Researcher: A tyrosine sits in a loop just ahead of a strand on our target, a BrnT family toxin, with helices on either side of the site. How does the starting nanobody meet this surface?

Target sequence: MTESLTHLFAGISEFGWNPPKRESNLIDHKIDFAHVRQIFDGYIFVRRSDRHGEIRYQIFGYLEGREVAVACTIRGTFCHIISARRARKDERRKYYDRL

Starting nanobody: EVQLVESGGGVVQPGGSLRLSCAASGFAFRSTAMYWYRQAAGIERELIASIYISGSTDYVDSVKGRFTISRDNSENTMYLQMNSLRAEDTGLYYCASLKSKILFFDEPPPLYWGQGTLVTVSS

In silico complex, binder last:
């Protein structure tokens, strides 16, 4: 599990999203999907977060000085961003304490 | 190339003290969580102490109050101060560091390992 998921995430090279969702996410959360790839420059924490039978992932990382949580799906090297929000206080503590 | 080299192991009597060192090279030491594990004969390695980038620490219950993990970022060295040693503390002590920037909440992180230093507590 861990080794194959490591290869999956290490192999991401392209990012995409639904354009109306990018716009609403920027308004609602002040996070632009177009900048999310920067979180892969540092340490990320990943967990599986299935929804309605679809395999999804949550990725926790740093973006522009903030801890963020990104929901996505991954197909091959392509990461489809679903949402991006500020990590909750409990999530930020877990992320920071594990680094 | 990542290298982790433990030292400071030896033979001590119950109640005695030892200080282990782990010299690290080949990675950004100050930006990496570090760990001590131990392995008694016939048993899997067990995590006994952690020190995080923040400086916060965690210990397994069996060593709390007796062992202290610390790090010196200027020397790229992690330490384990072991006090009030008991026979059950006998084993091979390993330092370890994070191997990957991609970590998983529900699984142990992949780690680099040192060769180990032997601690024997006997009367």
């Amino acid at each position: 599990m861990t080794e194959s998921l490591t290869h999956l995430f290490a192999g991401i090279s392209e990012f995409g999203w639904n354009p109306p969702k990018r716009e609403s996410n920027l308004i609602d959360h002040k996070i632009d999907f177009a900048h999310v790839r920067q979180i892969f420059d540092g340490y990320i924490f990943v967990r599986r977060s299935d929804r309605h039978g679809e395999i999804r992932y949550q990725i926790f990382g740093y973006l522009e000085g903030r801890e963020v949580a990104v929901a996505c799906t991954i197909r091959g090297t392509f990461c489809h961003i679903i949402s991006a929000r500020r990590a909750r206080k409990d999530e930020r503590r877990k992320y920071y304490d594990r680094l | 190339e990542v290298q982790l080299v433990e030292s400071g192991g030896g033979v001590v009597q119950p109640g005695g003290s030892l200080r282990l060192s782990c010299a690290a090279s080949g990675f950004a030491f100050r930006s990496t969580a570090m760990y001590w594990y131990r392995q008694a004969a016939g048993i899997e390695r067990e995590l006994i102490a952690s020190i995080y980038i923040s400086g916060s620490t965690d210990y397994v219950d069996s060593v709390k109050g007796r062992f202290t993990i610390s790090r010196d970022n200027s020397e790229n060295t992690m330490y384990l101060q072991m006090n009030s040693l008991r026979a059950e503390d006998t084993g091979l002590y390993y330092c370890a560091s994070l191997k990957s920037k991609i970590l998983f909440f529900d699984e142990p992180p992949p780690l680099y390992w040192g060769q180990g230093t032997l601690v024997t507590v006997s009367s």

Modeller: Mainly through CDR3, whose Lys101, Leu103 and Phe105 form backbone hydrogen bonds with target Ile44 and Val46, just past that tyrosine, Tyr43. In CDR2, Tyr52 and Ile53 lie against the target's C-terminal end. Numbering is sequential along each chain, with no antibody scheme. However plausible, all the structures and binding effects here are computed, not measured.

Researcher: What happens with isoleucine in place of the binder's Lys101?

Modeller: Predicted binding is reduced. The lysine lies along target Gly42 and Tyr43 and hydrogen-bonds to the backbone of Asp41. Isoleucine has no polar tip for such a bond, which may be the cost, though the mutant cannot be placed reliably on the target.

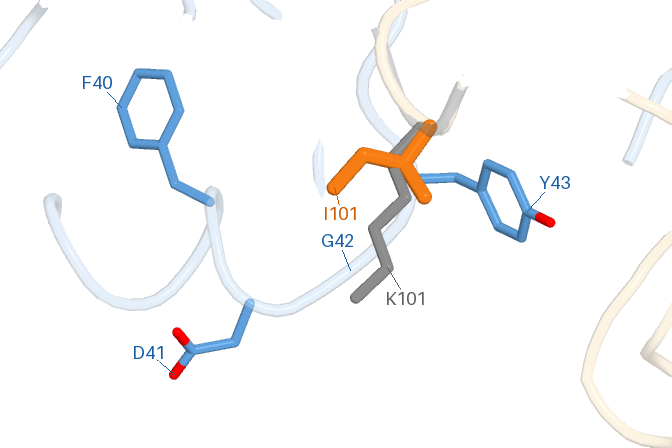
Isoleucine in place of Lys101 near target Asp41, Gly42 and Tyr43, with the old side chain gray, the new one orange and target residues blue. The close-ups each come from a single predicted structure, whose polar contacts are dashed; only those that persist from model to model count as bonds in the text.

Researcher: And tyrosine in place of Thr32, together with valine in place of Leu103?

Modeller: The predicted effect is negative. In the starting design, Thr32 of CDR1 grazes target Tyr43, while Leu103 rests on target Phe45. The shorter valine might reach that ring less well, but there is no dependable model of this complex, and either mutation could be responsible.

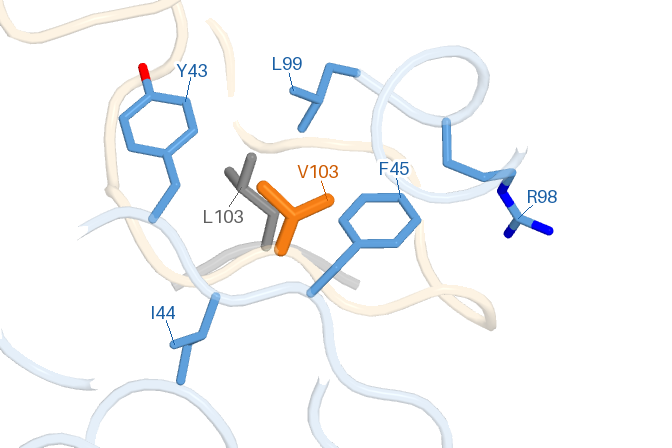
Valine in place of Leu103, near target Tyr43, Ile44 and Phe45.

Researcher: What about tryptophan in place of Tyr52, phenylalanine in place of Ser54 and glutamine in place of Phe105?

Modeller: Predicted binding is essentially unchanged, so none is kept. Trp52 retains target Arg98 and Leu99 but loses Asp97, and position 54 stays peripheral. Gln105 holds on to the target strand while losing Phe60 and Lys94. New contacts, from binder Ser56 to the target's Asp97 backbone and from binder Leu98 to target Tyr43, may offset the losses.

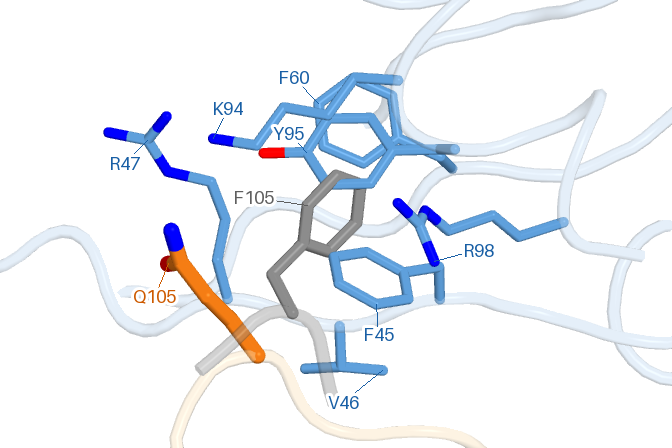
Glutamine in place of Phe105, near target Phe45, Arg47, Phe60 and Lys94.

Researcher: How does tyrosine in place of Ser54 fare alone?

Modeller: The predicted effect is neutral. Serine and tyrosine both merely brush target Leu99, so the ring seems to find little to bury itself against.

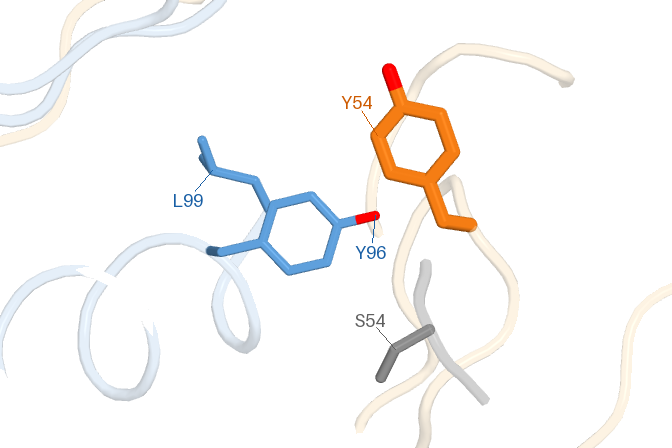
Tyrosine in place of Ser54, near target Tyr96 and Leu99.

Researcher: And valine in place of Ser31, in CDR1?

Modeller: Predicted binding stays about the same. A glancing contact with target Tyr43 becomes a hydrogen bond from the binder's backbone, and binder Ile53 and Leu98 also meet that ring. These additions bring no evident benefit, and the starting design remains the current lead.

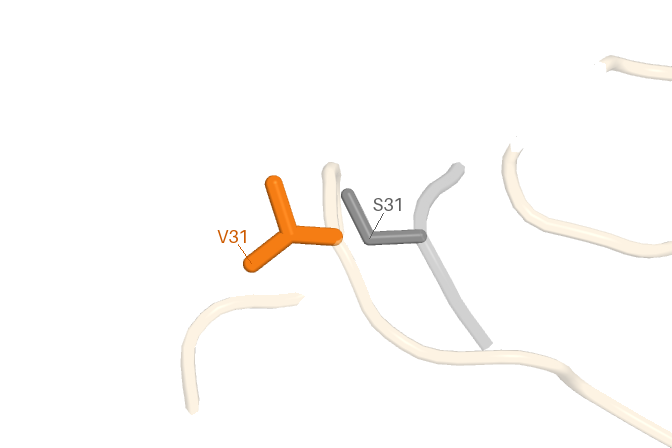
Valine in place of Ser31, with no target residue close enough to be drawn.

Researcher: What comes of leucine in place of Ile53 with valine in place of Phe104?

Modeller: This mutant is predicted to bind more tightly and becomes the current lead. Phe104 touches target Thr2, Leu5, Thr6 and Val46, whereas valine keeps only Leu5, and the neighbouring binder Ile102 picks up Thr6 and Val46. Leu53 stays against target Leu99 but loses its backbone hydrogen bond there. Perhaps a smaller residue at 104 lets CDR3 settle against the N-terminal helix, although the two mutations cannot be separated.

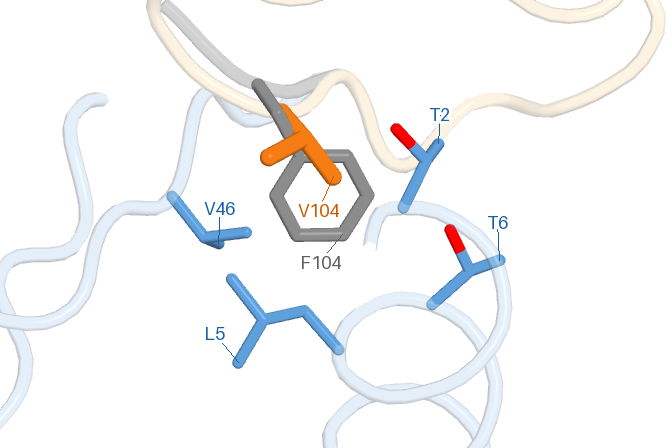
Valine in place of Phe104, near target Thr2, Leu5, Thr6 and Val46.

Researcher: On that lead, what about valine in place of Ile102, histidine in place of Phe105 and aspartate in place of Glu107?

Modeller: Predicted binding is reduced. Val102 loses target Ala10, while His105 gains a hydrogen bond to target Tyr95 and Asp107 bonds to target Thr2. Polar groups must shed water to make such bonds, so they may not repay lost hydrophobic contact, but no single mutation can be blamed.

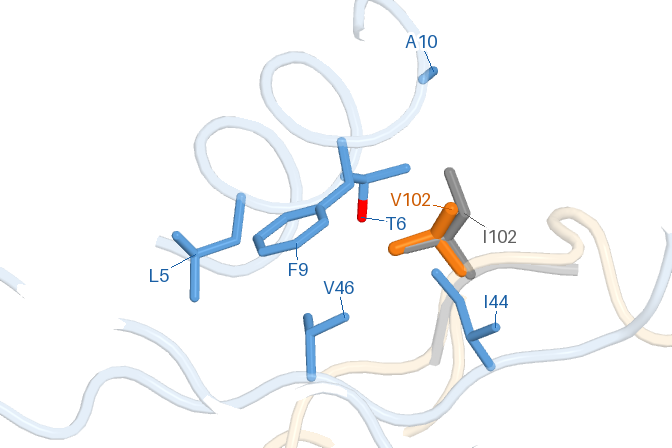
Valine in place of Ile102, near target Thr6, Phe9, Ala10 and Ile44.

Researcher: And tyrosine in place of Ser31, isoleucine in place of Leu53 and isoleucine in place of Phe105?

Modeller: The predicted effect is positive, and all three pass into the current lead. Beforehand, the Phe105 ring lies against target Arg47 and Tyr95. Ile105 instead fits against Phe45, Val46, Arg47 and Phe60, a largely hydrophobic patch that plausibly suits a compact, branched side chain. Tyr31 keeps the backbone bond to target Tyr43 that serine makes in the preceding lead, and the restored Ile53 touches target Tyr43 rather than Leu99. This comparison cannot divide the credit.

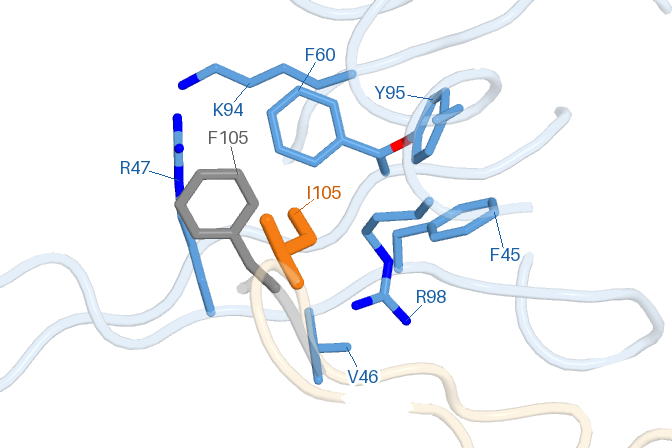
Isoleucine in place of Phe105, near target Phe45, Val46, Arg47 and Phe60.

Researcher: What does tyrosine in place of Leu103 do?

Modeller: Predicted binding is greatly reduced. Tyrosine keeps the backbone pairing and leucine's contacts with target Tyr43 and Phe45, and even reaches Leu99, so the contacts do not explain the drop. The space may be poorly suited to a larger, rigid ring with a hydroxyl.

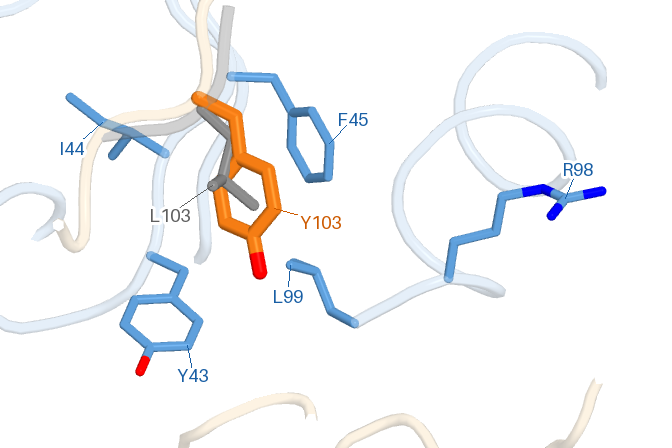
Tyrosine in place of Leu103, near target Tyr43, Phe45 and Leu99.

Researcher: And glycine in place of Lys101 with aspartate in place of Leu103?

Modeller: That mutant is predicted to bind far more weakly, and its position on the target is uncertain. Both original residues pair with the target strand and flank Tyr43. Glycine removes a side chain and loosens the backbone, while aspartate would bring a charge beside target Phe45. Either could unsettle the pairing.

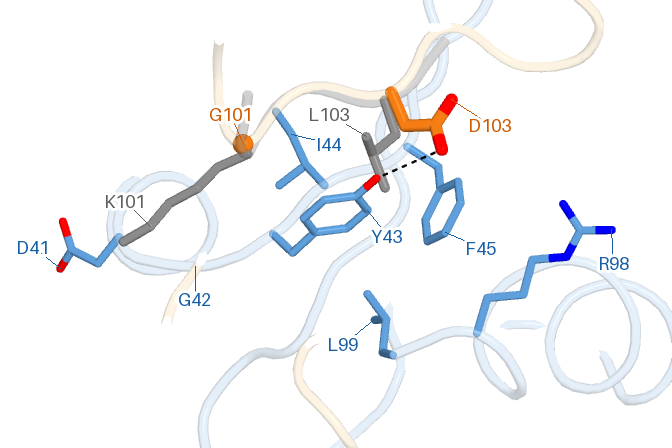
Glycine in place of Lys101 and aspartate in place of Leu103, near target Asp41, Tyr43, Ile44 and Phe45.

Researcher: How about arginine in place of Lys101?

Modeller: There is no appreciable change in predicted binding, and lysine stays. Arginine reproduces the hydrogen bonds to target Asp41 and Ile44 and the contacts with Gly42 and Tyr43, though binder Leu103 slips off Tyr43. Set beside the isoleucine result, this suggests that the position suits a long side chain ending in a positively charged hydrogen-bond donor.

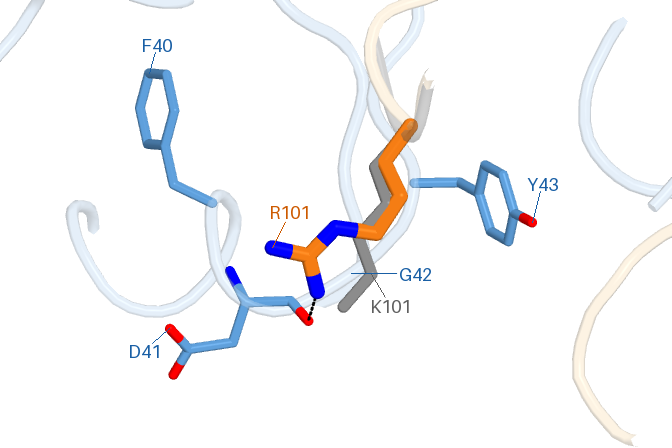
Arginine in place of Lys101, near target Asp41, Gly42 and Tyr43.

Researcher: What about proline in place of Ala33, in CDR1?

Modeller: Predicted binding is improved, making this the current lead. Alanine only skims target Tyr43, whereas proline sits against target Leu99, and binder Ile53 regains its backbone hydrogen bond with that residue. The gain belongs to this lone mutation. Proline's ring probably offers the terminal leucine a nonpolar resting place, and it may also stiffen CDR1.

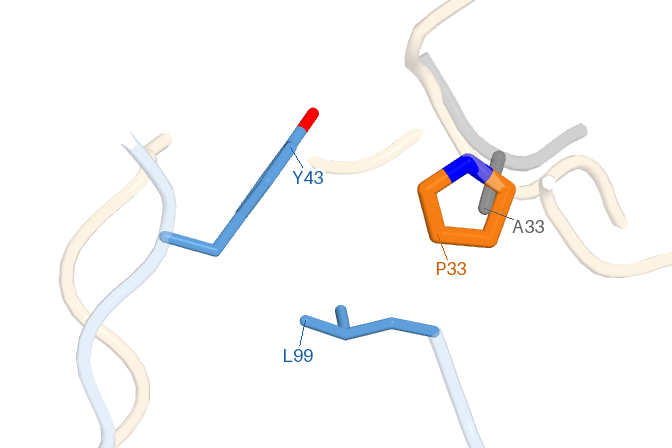
Proline in place of Ala33, near target Tyr43 and Leu99.

Researcher: And alanine in place of Tyr52, with aspartate in place of the binder's Leu98?

Modeller: The predicted effect is strongly negative. Ala52 still touches target Leu99 but no longer reaches target Arg98. Binder Asp98 forms a salt bridge with that arginine and a hydrogen bond to target Tyr43, while binder Tyr31 loses its own bond to Tyr43. Removing the aromatic ring, partly burying a charge, or both may outweigh the new polar contacts.

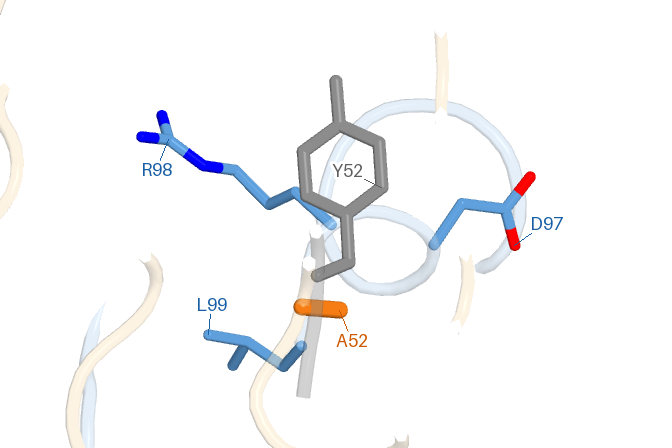
Alanine in place of Tyr52, near target Asp97, Arg98 and Leu99.

Researcher: What happens with phenylalanine back in place of Ile105?

Modeller: The mutant is predicted to bind more weakly. The backbone bond to target Val46 survives, but the ring lies toward Arg47, Lys94 and Tyr95, giving up isoleucine's contacts with Phe45 and Phe60. This isolates a preference for isoleucine in the current lead, probably because it fits those aromatic residues better.

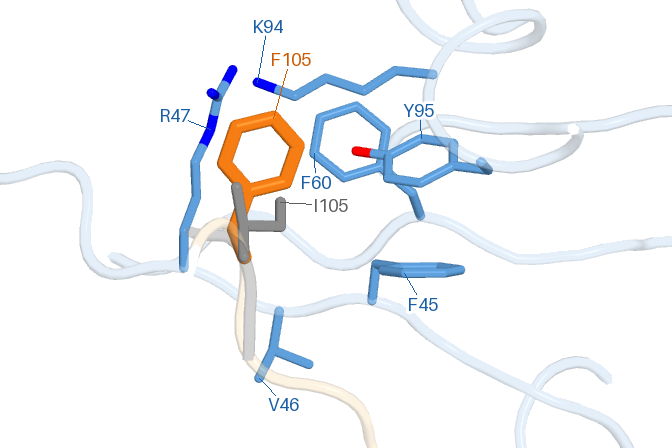
Phenylalanine in place of Ile105, near target Phe45, Phe60, Lys94 and Tyr95.

Researcher: And phenylalanine in place of Tyr35?

Modeller: Predicted binding is reduced. Neither residue makes a lasting contact with the target, so the contacts offer no explanation. The hydroxyl might help support the nanobody's own loops, but that is conjecture.

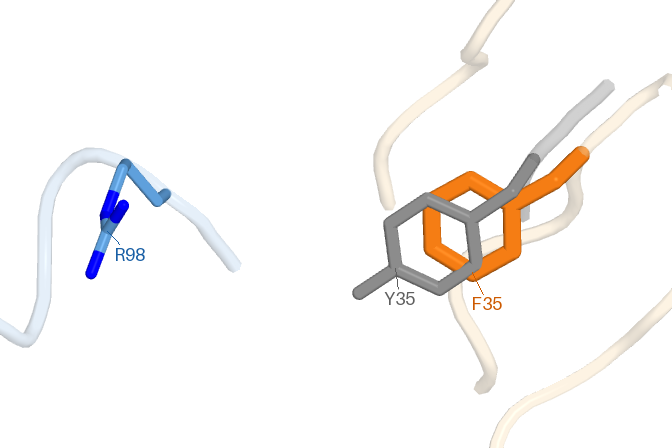
Phenylalanine in place of Tyr35, near target Arg98.

Researcher: What does asparagine in place of Thr32 do?

Modeller: It leaves predicted binding about where it is, and threonine is retained. Both small polar residues sit at the fringe of target Tyr43, apparently with little to gain or lose.

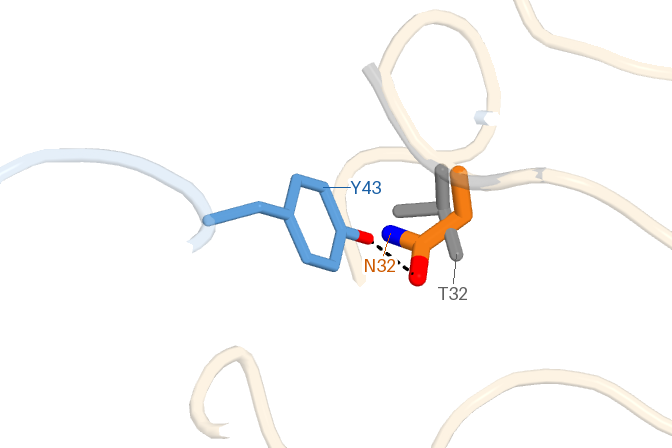
Asparagine in place of Thr32, near target Tyr43.

Researcher: How about threonine in place of Leu98, asparagine in place of Ile102 and asparagine in place of Pro110?

Modeller: Predicted binding is sharply reduced, with no trustworthy arrangement of the complex. In the current lead, Leu98 leans on target Tyr43, Pro110 hardly reaches target Thr2, and Ile102 nestles among target Thr6, Phe9, Ala10, Ile44 and Val46. A polar amide in that mostly hydrophobic groove is a likely cost, though the other mutations may contribute.

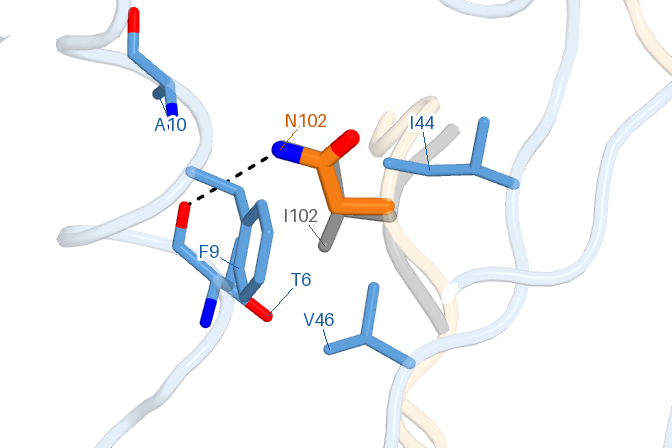
Asparagine in place of Ile102, near target Phe9, Ala10, Ile44 and Val46.

Researcher: And asparagine in place of Thr32, leucine in place of Ile53 and proline in place of Leu98?

Modeller: The predicted effect is negative. Asn32 now hydrogen-bonds to target Tyr43, while binder Tyr31 loses its bond there. Leu53 keeps the contacts with target Leu99, and Pro98 still meets Tyr43. Since Asn32 alone is neutral, suspicion falls on the other two or on the combination. Proline could, for instance, strain the base of CDR3.

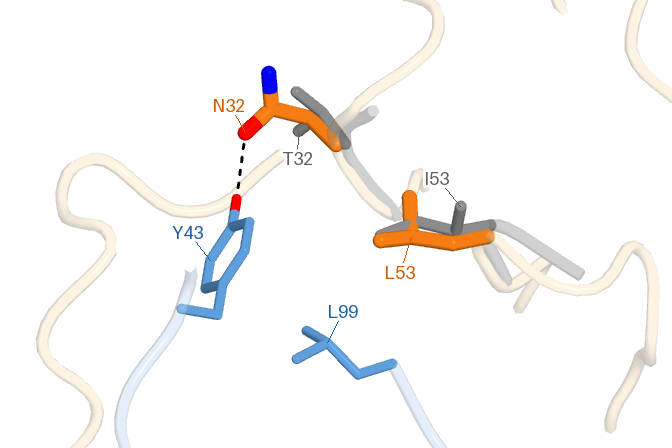
Leucine in place of Ile53 and asparagine in place of Thr32, near target Tyr43 and Leu99.

Researcher: Which design comes out best overall?

Modeller: The one with tyrosine in place of Ser31, proline in place of Ala33, valine in place of Phe104 and isoleucine in place of Phe105. It is predicted to bind far more tightly than the starting nanobody, and its interface is modelled with confidence.

Its sequence is: EVQLVESGGGVVQPGGSLRLSCAASGFAFRYTPMYWYRQAAGIERELIASIYISGSTDYVDSVKGRFTISRDNSENTMYLQMNSLRAEDTGLYYCASLKSKILVIDEPPPLYWGQGTLVTVSS

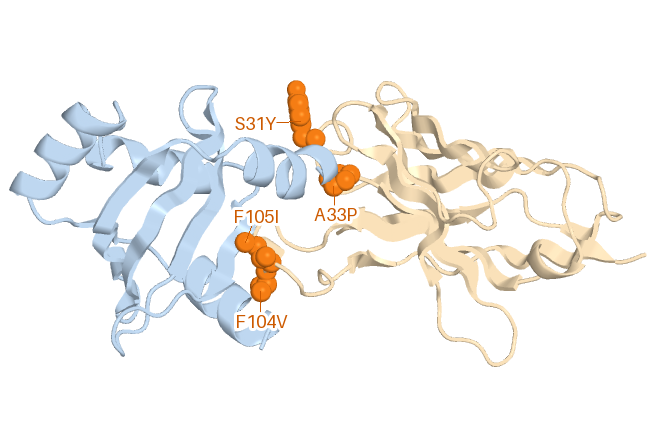
The whole final complex, with the target pale blue, the binder pale orange and the side chains that differ from the start as orange spheres.

Researcher: So what does this target want from a binder?

Modeller: The predictions favor a CDR3 that pairs its backbone with target Ile44 and Val46 and carries side chains sized to the surface around them. That means lysine or arginine at binder position 101 to reach the target's Asp41 backbone, leucine at 103 against target Phe45, and isoleucine at 105 against target Phe45 and Phe60. Isoleucine at 102 and valine at 104 suit the side facing the N-terminal helix, though that evidence comes from combined mutations.

Around this core, they favor proline at 33 against target Leu99 and keeping tyrosine at 35. With less certainty, they also favor an aromatic residue at 52 beside target Arg98, and leucine at binder position 98 against target Tyr43. Binder positions 31, 32 and 54 tolerate some change.

They argue against isoleucine at 101, tyrosine at 103 and phenylalanine at 105, and against combinations that put polar or charged residues at 98, 102 or 103. Extra hydrogen bonds or a salt bridge do not guarantee better predicted binding here, and a close hydrophobic fit along the paired strand appears to count for more.